Client: Which surface of the target does this nanobody cover? The target is a bacterial BolA family transcriptional regulator: MDPTEVEQLIKAGMPDAEVRVMSPDNTHFETLVVTEAFAGKRAIARHQLVYQCLGTLMGNEIHAMSIRAHTPEEWQALQAAD

The starting nanobody is: QVQLQESGGGLVQAGGSLRLSCTTSGFTSRYYDLSWFRQAPGEEREFVGAIILIFGGTDYADSVKGRFTISRDNAKNTFYLQMNSLKTEDTAVYYCARTRGIRRDDIPDVWGQGTQVTVSS

Consultant: It covers a face of beta strands and parts of the adjoining helices. Every structure and outcome here is computed, and none is measured. Numbering is sequential along each chain, with no antibody scheme.

The binder's CDR2 and CDR3 lie over strands carrying the target's E18, R20, M22, L32, V34 and R68. CDR1 meets the helix bearing target W75, L78 and Q79, while CDR3 also reaches target T4 and E7.

Client: Binder G57, in CDR2, only grazes target M22. Would G57Q make the nanobody bind any differently?

Consultant: Yes, it is predicted to bind more strongly. The glutamine rests against target M22 and P24, probably covering surface that glycine leaves open. This variant becomes the baseline, the design on which further substitutions are made and judged.

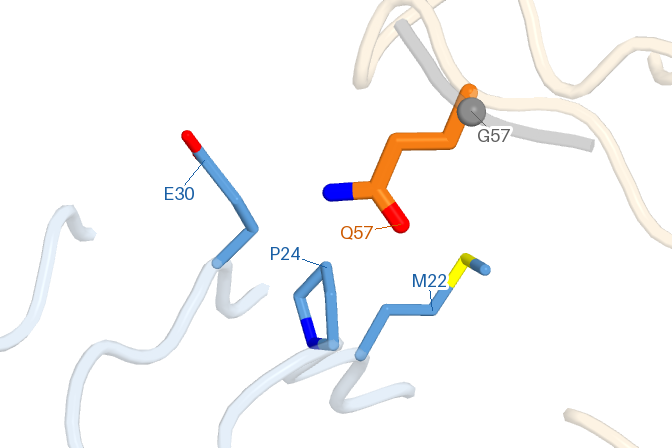
G57Q is shown with the old residue in gray, the new one in orange, and target M22, P24 and E30 in blue. Only one of the repeated predictions is pictured each time, with dashes for its possible hydrogen bonds; the text counts only contacts that most of the models share.

Client: In CDR1, Y31 lies against target W75, L78 and Q79, with a backbone hydrogen bond to Q79. Is Y31H better described as a stronger binder or a weaker one?

Consultant: Neither; its predicted binding is equivalent, so the baseline stays. Histidine keeps those contacts and adds hydrogen bonds to target D82, while binder I52 and G101 lose contacts with target R20. The gains and losses may cancel.

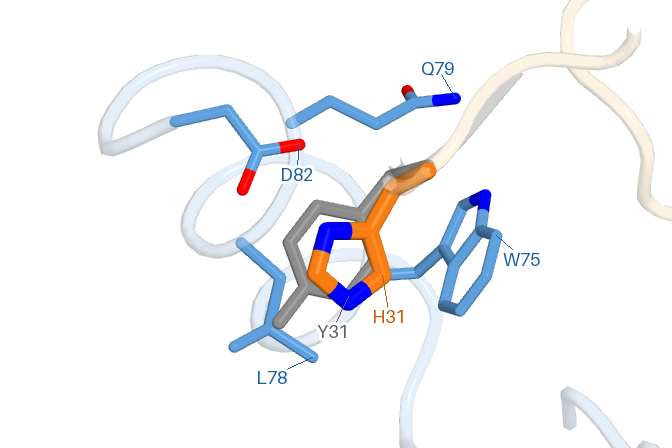
Y31H is shown beside target W75, L78, Q79 and D82.

Client: Binder D33 forms a salt bridge from CDR1 to target R20. Does D33Y compromise binding?

Consultant: Yes, the predictions say it does. Tyrosine touches R20 but cannot balance its charge, and binder I52 and F55 lose contact with that arginine. Binder R104 now sits near it, and the salt bridge from binder R100 to target E18 disappears. Poorer charge pairing is the likely cost, and D33 stays.

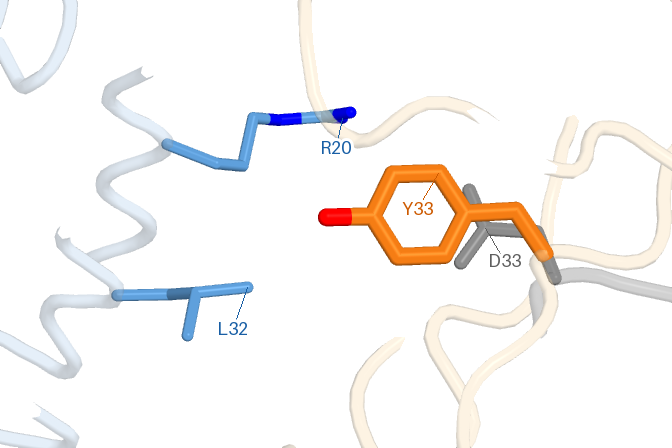
D33Y appears with target R20 and L32.

Client: Binder Q57 rests on target M22 and P24. Would you expect Q57Y to help engagement?

Consultant: No, modelled engagement seems unaffected. Tyrosine keeps both contacts and also reaches target E30, without evident benefit. Either side chain apparently covers this patch adequately, and the baseline keeps glutamine.

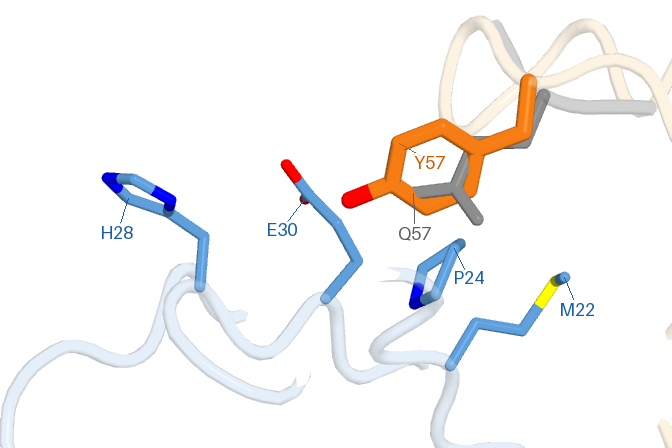
Q57Y is drawn with target M22, P24, H28 and E30.

Client: In CDR3, R103 lies along target E18 and forms a salt bridge with it. Is R103I a stronger or weaker binder than the baseline?

Consultant: Weaker, by prediction. Isoleucine still touches E18, but the salt bridge is gone, as is the backbone hydrogen bond from binder R100 to target Q79. Nonpolar contact seems a poor replacement for charge pairing here.

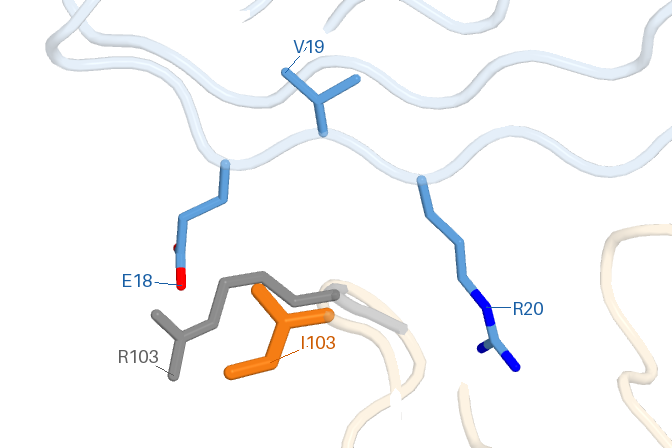
R103I is shown near target E18, V19 and R20.

Client: D106, also in CDR3, sits near target E18, another negative residue. Would D106S change binding?

Consultant: Yes, it is expected to strengthen it. Serine makes no lasting target contact, so relief of repulsion is the likely reason. Nearby, binder I102 takes over from G101 in hydrogen bonding to target R20 and gains contact with target L32. The improvement comes despite losing the salt bridge between binder R100 and target E18. The baseline is now G57Q+D106S.

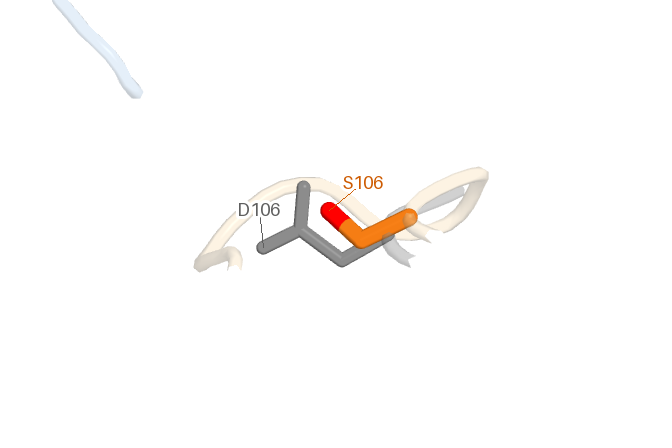
D106S is shown with no target residue close enough to be drawn.

Client: Y32, in CDR1, leans on target Q79 and hydrogen bonds to its backbone. Which describes Y32D, a stronger binder or a weaker one?

Consultant: A weaker one, as computed. Aspartate has no consistent contact with the target, and binder Y31 and R100 lose their backbone hydrogen bonds to Q79. Binder F27 and R30 pick up target D82, but that apparently fails to make up for the looser hold on the helix.

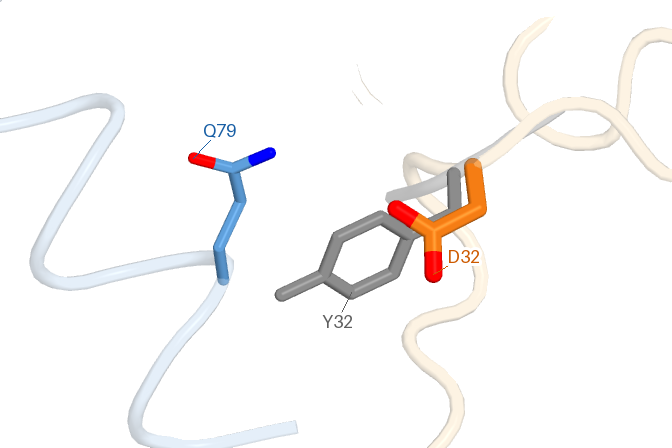
Y32D appears with target Q79.

Client: Binder Y31 still lies against target W75, L78 and Q79. Does Y31R compromise binding?

Consultant: Yes, predicted binding suffers. Arginine keeps the same partners and the backbone hydrogen bond, so the contacts do not explain the loss. Since histidine is tolerated, a flat aromatic ring may be what suits this helix surface.

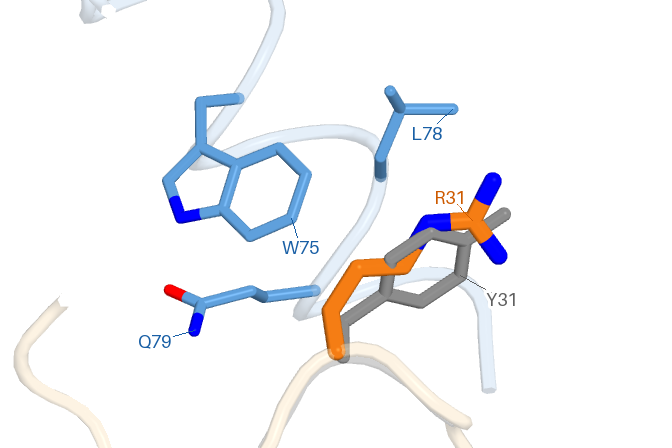
Y31R is drawn against target W75, L78 and Q79.

Client: Binder R103 pairs with target E18. Would you expect R103Y to help the nanobody engage?

Consultant: No, it is predicted to hinder engagement. Like isoleucine, tyrosine touches E18 without a salt bridge, which again points to the missing positive charge. Neighboring binder R104 also loses contact with target T4.

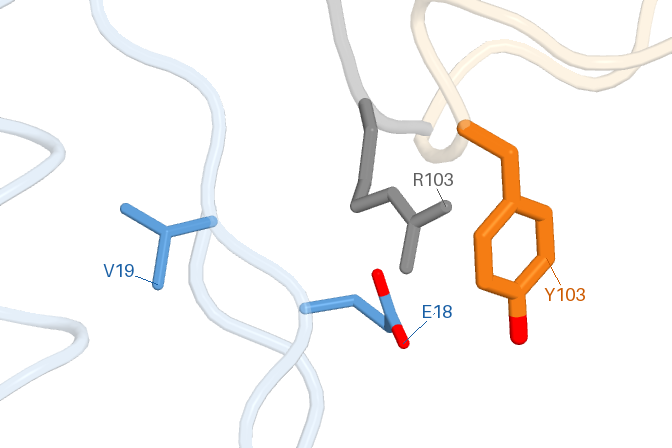
R103Y is shown beside target E18 and V19.

Client: I102, in CDR3, nestles among target E18, L32, V34 and W75, with its backbone hydrogen bonded to target R20. Is I102Y stronger or weaker than the baseline?

Consultant: Far weaker, in the predictions. Tyrosine still meets target E18, V34 and W75 but loses L32 and the bond to R20, which returns to binder G101. The long ring with its polar tip probably fits poorly in this largely nonpolar space between strands and helix.

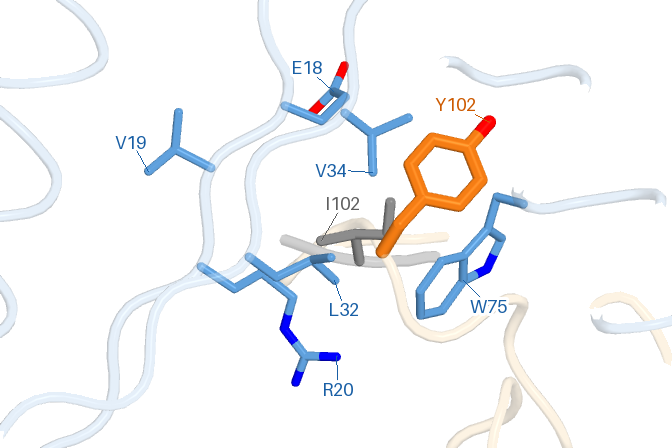
I102Y appears among target E18, R20, L32, V34 and W75.

Client: In CDR2, I54 touches target R68 and makes a backbone hydrogen bond to it. Would I54Q bind any differently?

Consultant: Yes, more weakly, as modelled. Glutamine contacts target R68 and W75, and a side-chain hydrogen bond to R68 replaces the backbone one. Binder F55 also loses target R20. The new bond may not repay the cost of drawing a polar group out of water.

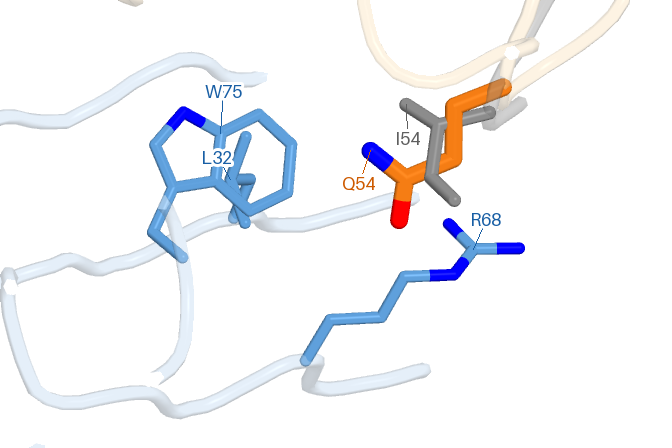
I54Q is drawn with target L32, R68 and W75.

Client: Returning to binder I102, set among target E18, L32, V34 and W75, does I102R make a stronger binder or a weaker one?

Consultant: A far weaker one, by prediction. No reliable bound arrangement emerges, so there are no new contacts to describe. A long, charged side chain presumably cannot settle where the compact isoleucine fits.

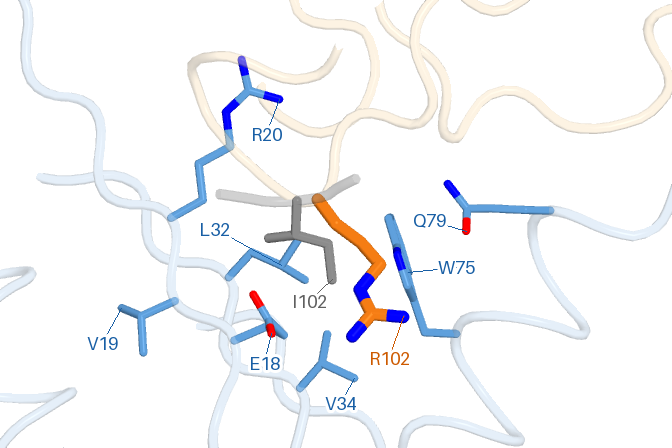
I102R is shown with target E18, R20, L32, V34 and W75.

Client: I52, in CDR2, rests against target M22. Does I52W compromise binding?

Consultant: Yes, predicted binding falls sharply. Tryptophan spreads over target R20, V21 and M22, but binder I54 loses its backbone hydrogen bond to target R68, and binder F55 loses target R20. The bulky ring seems to gain its contacts by displacing the rest of the loop.

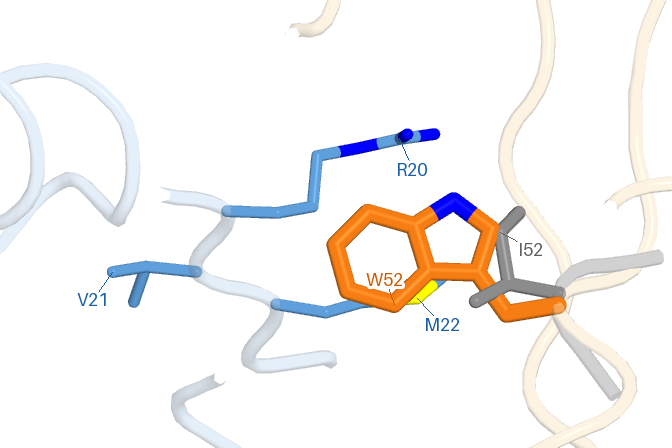
I52W appears beside target R20, V21 and M22.

Client: F55, in the same binder loop, covers target R20, M22, E30, T31, L32 and R68. Would you expect F55L to help?

Consultant: Yes, the predictions say it should. Leucine gives up target L32 and R68 but keeps the rest, while binder I54 regains target W75 and binder Q57 reaches target E30. A smaller nonpolar side chain may let the whole loop sit better on the strands. The baseline becomes G57Q+D106S+F55L.

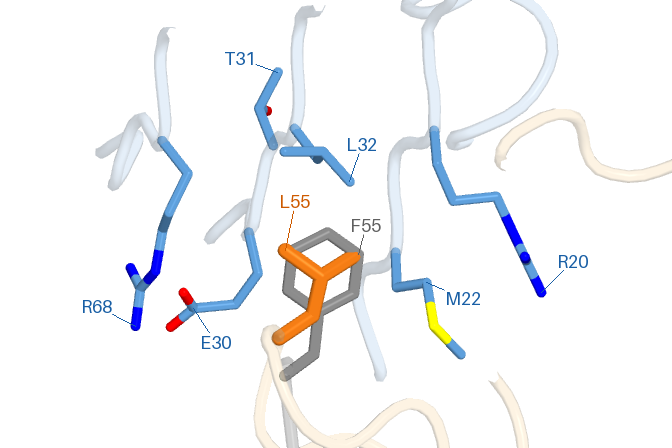
F55L is drawn with target R20, M22, E30, T31, L32 and R68.

Client: With binder Y31 lying on target W75, L78 and Q79, is Y31L stronger or weaker than this baseline?

Consultant: Far weaker, as computed. Leucine keeps those partners, but binder Y32 loses its hydrogen bond to the target's Q79 backbone. Binder L55 and Q57 also lose target T31 and E30, respectively. Nonpolar character alone seems insufficient, and a ring here may help position both loops.

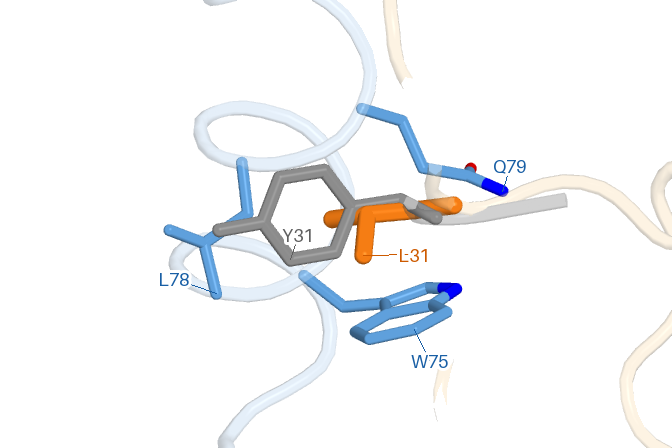
Y31L is shown against target W75, L78 and Q79.

Client: Binder R103 still holds its salt bridge to target E18. Would R103P alter binding?

Consultant: Yes, it is predicted to weaken it greatly. Proline only brushes E18, binder I102 loses its backbone hydrogen bond to target R20, and binder R104 comes off target T4. Besides removing the charge, proline probably distorts CDR3, which would explain why it costs more than isoleucine or tyrosine.

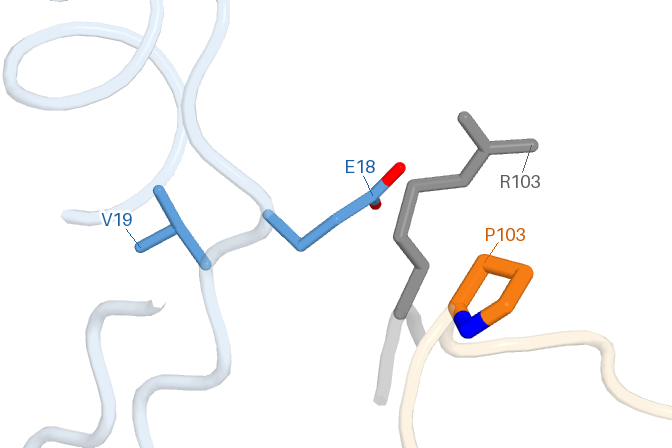
R103P appears near target E18 and V19.

Client: Binder I54 now touches target R68 and W75, with its backbone bonded to R68. Is I54V better described as stronger or weaker?

Consultant: Neither; it is expected to bind equivalently. Valine loses side-chain contact with R68 but keeps the backbone hydrogen bond and the W75 contact. A smaller branched, nonpolar residue appears sufficient, and the baseline keeps isoleucine.

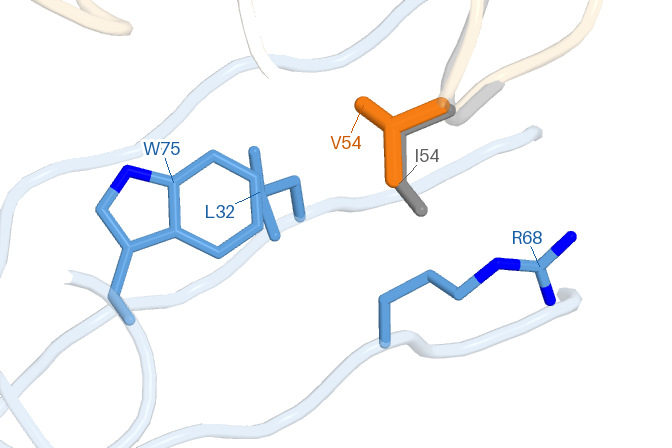
I54V is drawn with target L32, R68 and W75.

Client: Which design comes out best overall?

Consultant: G57Q+D106S+F55L, which is predicted to bind far better than the starting nanobody, with a confidently modelled interface. Its sequence is: QVQLQESGGGLVQAGGSLRLSCTTSGFTSRYYDLSWFRQAPGEEREFVGAIILILGQTDYADSVKGRFTISRDNAKNTFYLQMNSLKTEDTAVYYCARTRGIRRDSIPDVWGQGTQVTVSS

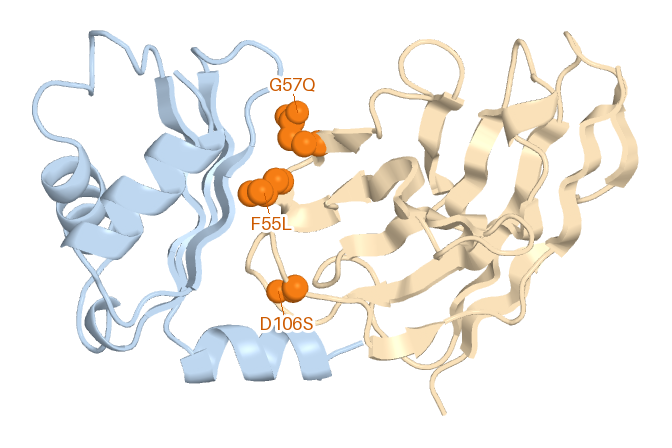
The whole final complex shows the target in pale blue and the binder in pale orange, with binder L55, Q57 and S106 as orange spheres.

Client: What does this target want from a binder, then?

Consultant: The predictions favor moderately sized nonpolar side chains over the strands: isoleucine at binder positions 52 and 102, leucine at 55, and isoleucine or valine at 54. At 57, glutamine or tyrosine extends the coverage to target M22 and P24. Against the helix carrying target W75 and Q79, they favor tyrosine or histidine at binder position 31, and tyrosine at 32.

They also favor matched charges, with binder D33 facing target R20, binder R103 facing target E18, and neutral serine replacing the aspartate at binder position 106. Binder R104 pairs with target E7, though no variant tests it.

The heaviest predicted penalties come from tyrosine or arginine at binder position 102, tryptophan at 52, leucine at 31 and proline at 103. The predictions also argue against removing the charges at 33 and 103, or placing arginine at 31, aspartate at 32 or glutamine at 54. Touching more target residues is no guarantee of better predicted binding, especially when neighboring residues lose their own contacts.